# Tuning a nanobody against a Rhizobium DUF7674 protein

The target was a DUF7674 domain-containing protein from Rhizobium.

Target sequence: MSKDKTNQSSFEFDRSNMFEPLLEADPSFCGMWESFKRTYESDDDELPNYIALAELARHLVQNLETGNTNRFSAVFDVVERWHLTGDPYVKETATIGLLEDLQNTRLHRNTRPEDFLSWLQPETRIWWVKVQEFWTTGKLIR

Starting nanobody (numbered sequentially, as is the target): DVQLVESGGGLVQPGGSLRLSCAASESIAGILKLAWYRQGPGEQRELVAVILASLKTYYADSVKGRFTISRDNAKNMVYLLMSNLRPEDTAVYYCNRFPDGPWGQGTQVTVSS

Here is the predicted structure of the unmutated complex.
């Protein structure tokens, strides 16, 4: 029976390690990540990665608006891997945390969410469209 | 944009409880992330709790185990149940969508010794 296999939960990423490849892809986020960890470090078996992903979204939008996109290919490769090989928490936060925040027009001044499209790989693009549908219809993403 | 109006604050003794309410001007069923923030005297606004449309919740360490965020999509309400209140919980409390949003007036909670 497939339910008795421990390999069912062998994901590449969980909430404790999901940022490791991101920091390699974009080292300029390291300072914000260290600040986040200091704020939420103690007794944090429920580390709130949604907060860190909001800061990442602001960081990526800032870089988009200033033309500093040389790391975007590597960053969105990591986001694709989160969607493909992350556990349920990582997949949820990649979509509802990061992608939704990147689509928040209040974070954009002279750019639009659609300006990210050329960096999105196939699985990420599927979820990007589902988040867009949510903004327009209110239907939950599942 | 949805407007969120906070209420239910007041003066309370240490160890006491309050329930804050947040009334939305539009349906919140389509809002994926809703939050309570607070700002103490002379301090920056800080995140207190987040609730997702799936009803999963996240809490700041300083309030974990004492505060409960909830949402009632049918009534367009977000709640913050605060128990075992401490003087350091004294702040203006704000309800908004996470991670950002326009800020209302908030509701004052004062925990006096």
């Amino acid at each position: 029976m497939s339910k008795d296999k421990t390999n069912q939960s062998s994901f590449e990423f969980d909430r404790s390690n999901m940022f490791e490849p991101l920091l390699e892809a974009d080292p300029s986020f390291c300072g914000m990540w260290e600040s986040f960890k200091r704020t939420y470090e103690s007794d944090d078996d429920e580390l709130p990665n949604y907060i860190a992903l909001a800061e990442l979204a602001r960081h990526l939008v800032q870089n988009l608006e200033t033309g500093n996109t040389n790391r975007f290919s590597a960053v969105f490769d990591v986001v694709e891997r989160w969607h493909l090989t992350g556990d349920p928490y990582v997949k949820e936060t990649a979509t509802i945390g990061l992608l939704e925040d990147l689509q928040n027009t209040r974070l954009h001044r002279n750019t639009r969410p659609e300006d990210f499209l050329s960096w999105l790989q196939p699985e990420t693009r599927i979820w990007w469209v589902k988040v867009q549908e949510f903004w327009t219809t209110g239907k939950l993403i599942r | 944009d949805v407007q969120l109006v906070e209420s239910g604050g007041g003066l309370v003794q240490p160890g006491g409880s309050l329930r804050l309410s947040c009334a939305a001007s539009e349906s919140i069923a389509g809002i994926l992330k809703l939050a309570w923030y607070r700002q103490g005297p002379g301090e920056q606004r800080e995140l207190v709790a987040v609730i997702l449309a799936s009803l999963k919740t996240y809490y700041a360490d300083s309030v974990k185990g004492r505060f409960t965020i909830s949402r009632d999509n049918a009534k367009n309400m977000v709640y913050l149940l605060m128990s075992n209140l401490r003087p350091e919980d004294t702040a203006v409390y704000y309800c908004n969508r996470f991670p950002d949003g326009p800020w209302g007036q908030g509701t004052q909670v004062t925990v006096s010794s």

All structures and binding changes here are a computational model's predictions, not experimental observations.

## 1. G30→R

G30, in the nanobody's CDR1, only grazed target F134 and G138. Arginine there was expected to help, and the variant became the parent. R30 lay against target T136 and T137 and hydrogen-bonded to the T136 backbone. Its long side chain probably reached a helix end that glycine could not, and such ends offer free carbonyls to a positive group.

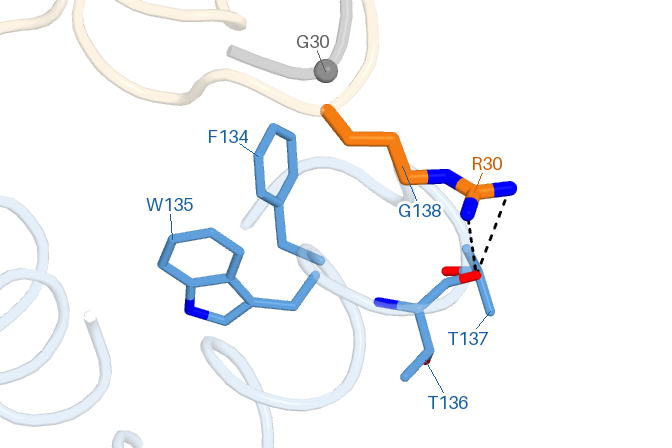
G30→R beside target F134 to G138, with the old side chain in gray, the new one in orange and target residues in blue. Each close-up shows one of several predicted models, with close polar atoms joined by dashes; the text follows the consensus of the predictions, so the two can differ.

## 2. K33→H

K33 in CDR1 rested against target Y50 and I96, hydrogen-bonded to the I96 backbone and formed salt bridges with target E100 and D101. The predicted effect of histidine was strongly negative, so lysine stayed. The variant could not be placed reliably on the target. Histidine is shorter and mostly uncharged, and likely could not satisfy this acidic site.

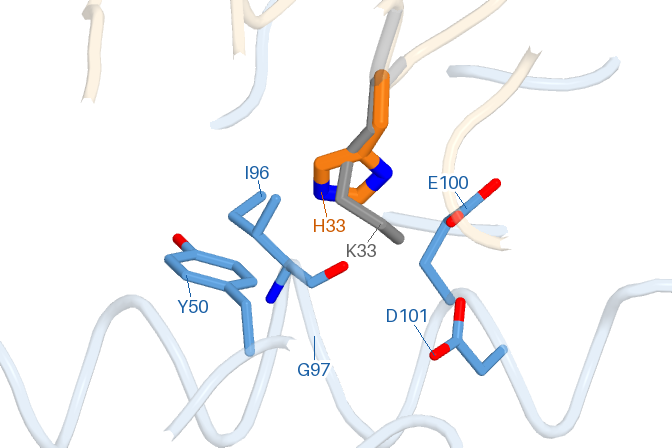
K33→H laid onto the parent's pose, near target Y50, I96, E100 and D101.

## 3. L32→M

The CDR1 residue L32 nestled among target I96, E100, F134 and I141. Methionine came out ahead in the prediction and was carried forward. It touched the same residues, so the local contacts did not explain the gain. A small shift in CDR3 may have contributed: nanobody D100 gained a salt bridge to target R106, and G101 a backbone hydrogen bond to the same arginine.

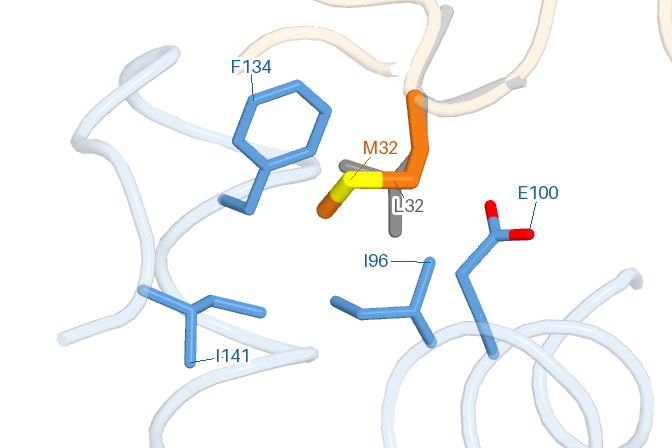
L32→M among target I96, E100, F134 and I141.

## 4. K56→R

In CDR2, K56 formed a salt bridge with target E92. Arginine was predicted to be neutral, and the parent kept its lysine. R56 preserved the bridge and lay closer against E92, while nanobody G101 lost its bond to target R106. Either positive side chain seemed to serve.

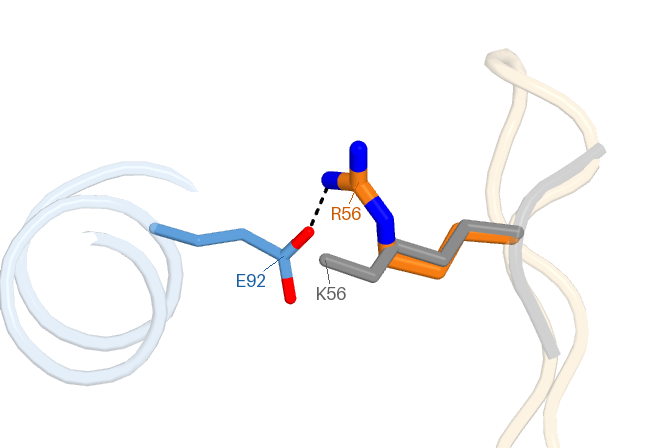
K56→R next to target E92.

## 5. R30→W

The parent's R30 touched target T136 and T137 and bonded to the T136 backbone. Tryptophan scored below it and was dropped. The ring covered both threonines and G138, but the hydrogen bond disappeared, as did the bridge from nanobody D100 to target R106. Bulk was apparently no replacement for arginine's charged tip.

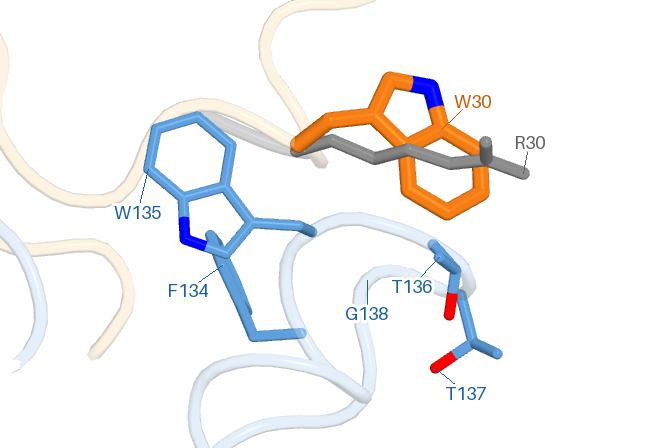
R30→W against target F134 to G138.

## 6. K33→D + S54→R + Y59→L

Nanobody K33 engaged the target's acidic E100 and D101, along with Y50 and I96. In CDR2, S54 only brushed target L140, and Y59 did the same with target D45 and L47. The combination was expected to hurt badly and was discarded. No dependable binding geometry emerged. Placing aspartate beside acidic residues is the obvious suspect, especially after step 2, but the substitutions were not separated.

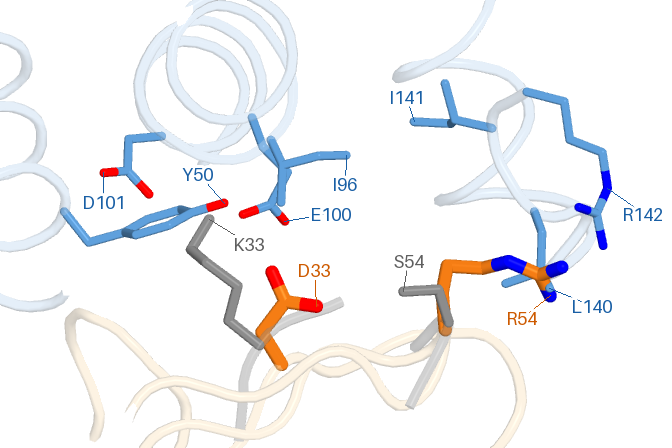
K33→D and S54→R laid onto the parent's pose, with target Y50, I96, E100, D101 and L140 to R142.

## 7. P102→E

P102 in CDR3 had only marginal contact with target R106. Glutamate was predicted to be beneficial and joined the parent. E102 formed a salt bridge with R106, while nanobody D100 and G101 lost their bonds to it. Framework D61 also moved against the like-charged target D43. Since the new bridge displaced other bonds, the gain may have come instead from freeing the loop of a rigid proline.

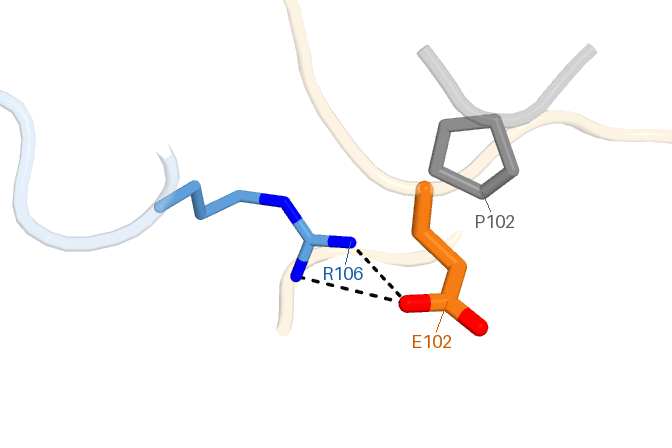
P102→E beside target R106.

## 8. Y59→V

Nanobody Y59 sat at the rim, hardly touching target D45 and L47. With valine the predicted effect was negligible, and tyrosine remained. V59 was equally peripheral, though nanobody G101 regained its bond to target R106. The aromatic ring evidently added little to the interface.

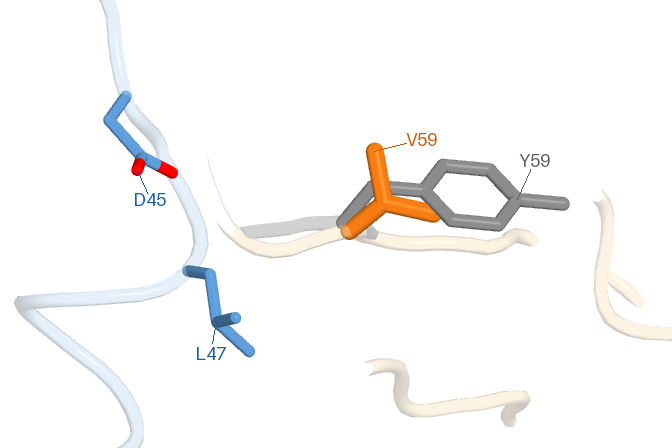
Y59→V near target D45 and L47.

## 9. Y58→R

Y58 in CDR2 lay against target E46, L47, Y50 and Y89 and hydrogen-bonded to E92. Arginine came out far behind in the prediction and was not kept. R58 on the nanobody merely skimmed target E46, L47 and Y50, and framework D1 lost its salt bridge to target R106. New backbone hydrogen bonds from CDR3 did not compensate. Despite the acids nearby, this patch appeared to need a broad ring more than a positive charge.

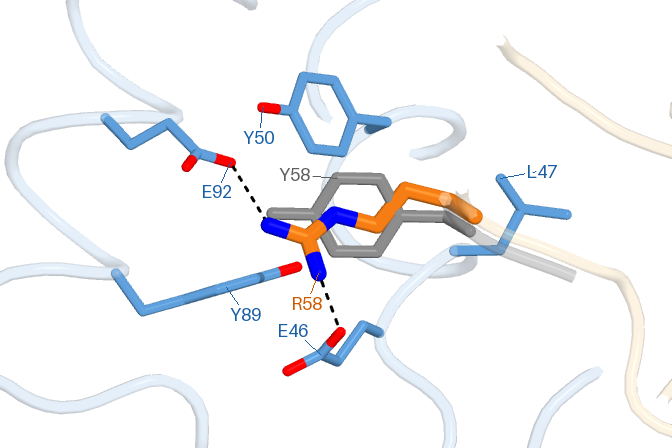
Y58→R among target E46, L47, Y50, Y89 and E92.

## 10. R30→G

This substitution undid step 1, removing the arginine that touched target T136 and T137. The reversion scored far below the parent, which stayed unchanged. G30 made no consistent contact, and the nanobody adopted a different pose. Arginine may therefore have helped fix the orientation of the whole binder.

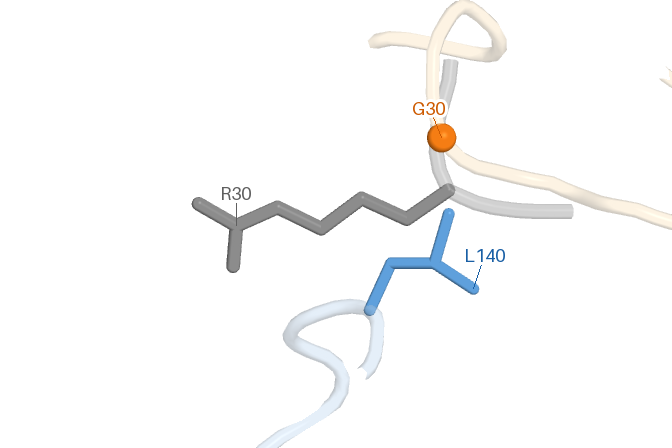
R30→G with the parent laid onto the new pose, and target L140 drawn.

## 11. A29→S + M32→L + G101→D

In CDR1, A29 grazed target F134 and G138, while M32 contacted target I96, E100, F134 and I141. G101 in CDR3 lightly touched target R106. Together the substitutions were predicted to be deleterious and were set aside.

S29 and L32 kept their predecessors' contacts. The nanobody's new D101 bridged to target R58, and its D100 to target R106. However, nanobody P99 lost a backbone hydrogen bond to R58, and R97 came near the like-charged R106. Added salt bridges were not enough, and no single substitution could be blamed.

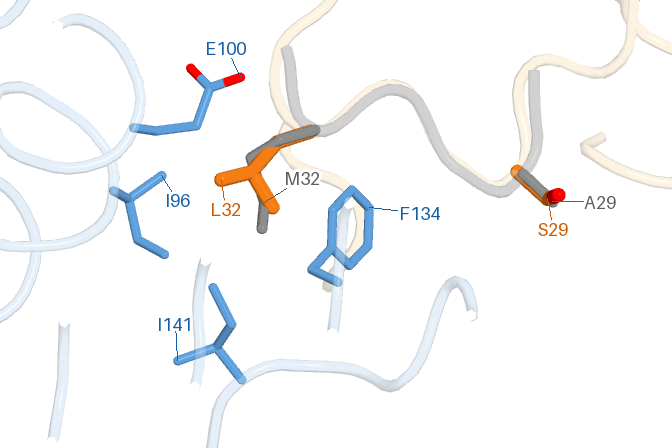
M32→L and A29→S, shown with target I96, E100, F134 and I141.

## 12. E102→V

The parent's E102 was salt-bridged to target R106. Valine scored about level with it, so glutamate was retained. V102 made only slight contact with R106. The bridge thus looked dispensable, supporting the idea that step 7 owed more to losing proline than to gaining charge.

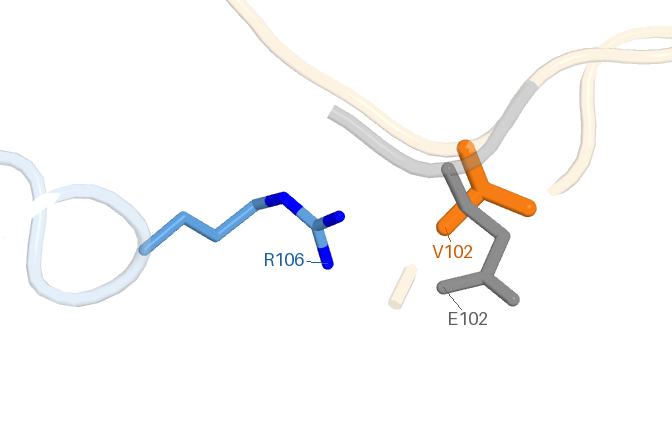
E102→V beside target R106.

## 13. R30→Q

Nanobody R30 still held target T137 and T136, including the backbone hydrogen bond. The predicted effect of glutamine was negative, and arginine stayed. Q30 kept that bond and touched target T137 and G138. Elsewhere, nanobody K33 lost its packing with target I96, and nanobody L47 and V50 lost theirs with target L47. The hydrogen bond alone seemed insufficient, pointing to arginine's charge or reach.

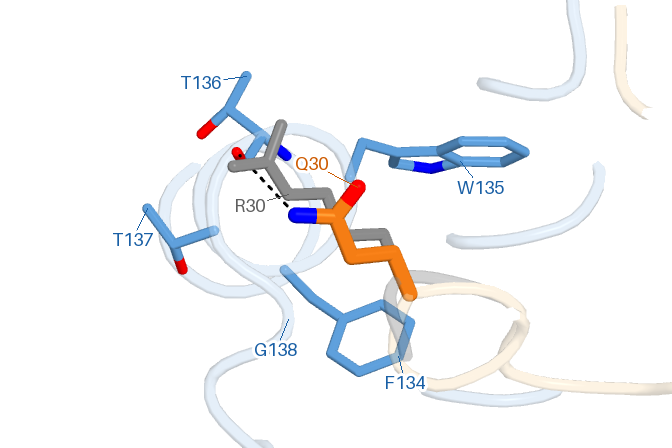
Target F134 to G138 around R30→Q.

## 14. A29→P

A29 sat on the CDR1 fringe, just brushing target F134 and G138. Proline was expected to hurt and was left out. It touched the same residues just as lightly, and nanobody D100 gained contact with target L107. The contacts did not account for the loss, though proline may have constrained the loop carrying R30.

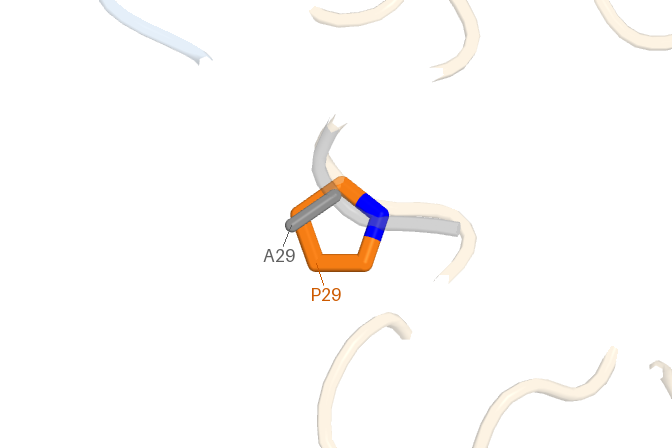
A29→P, with no target residue close enough to be drawn.

## 15. M32→L + L52→I + K56→R

Nanobody M32 contacted target I96, E100, F134 and I141. In CDR2, L52 leaned on target I96 and K56 bridged to target E92. The combination scored above the parent in the prediction and replaced it.

L32 let go of I141, and I52 lay against target Y50. R56 kept the E92 bridge and added contact with target Y89, despite approaching the positive R15. Nanobody Y58, P99 and D100 also gained contacts with target P48, L107 and N104, respectively, while some packing with target I96 and L47 was lost. K56→R alone had been neutral and L32→M had earlier helped, which makes I52 a candidate. It was never tested alone, however, so the gain belongs to the set.

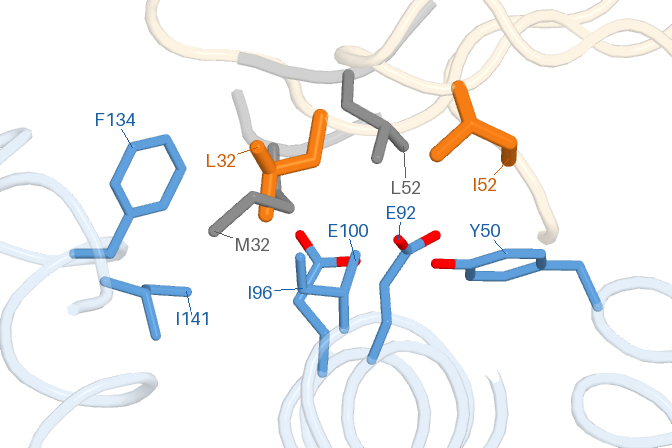
M32→L and L52→I, with target Y50, E92, I96, E100, F134 and I141.

## What this target wants

The best design overall came from step 15 and carried G30→R + L52→I + K56→R + P102→E. It scored far above the start, with a confidently predicted interface.

Final sequence: DVQLVESGGGLVQPGGSLRLSCAASESIARILKLAWYRQGPGEQRELVAVIIASLRTYYADSVKGRFTISRDNAKNMVYLLMSNLRPEDTAVYYCNRFPDGEWGQGTQVTVSS

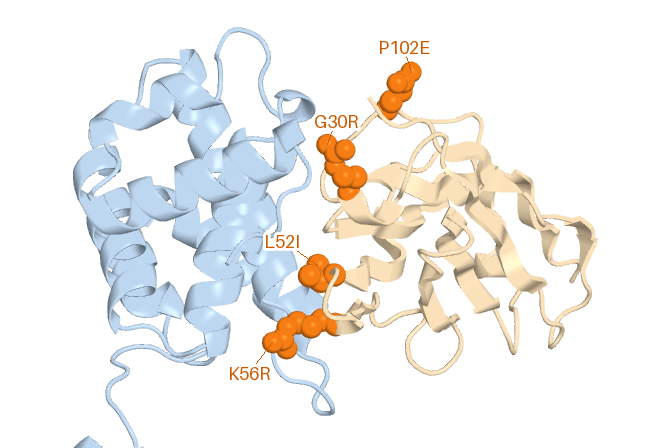
The final complex, with the target in pale blue, the nanobody in pale orange and side chains that differ from the start as orange spheres.

The predictions favor a nanobody built around K33, R30 and Y58. Lysine at 33 supplies a long, positive side chain for target E100 and D101. Arginine at 30 reaches the helix end around target T137, where glycine, tryptophan and glutamine all did worse. Tyrosine at 58 lays a ring against target P48 and Y50.

Around these, the models favor leucine or methionine at 32 for target I96 and F134, an aliphatic residue at 52, and a positive charge at 56 for target E92. In CDR3, F98 and P99 covered target I51 and A54, and D100 bridged to target R58, though these positions were never varied. Position 59 tolerated valine, and 102 accepted glutamate or valine.

The predictions argue against proline at 29 or 102, removing the positive charge at 33, and trading the ring at 58 for arginine. They also caution against chasing salt bridges for their own sake, since gaining or losing one at the rim was a poor guide to the outcome.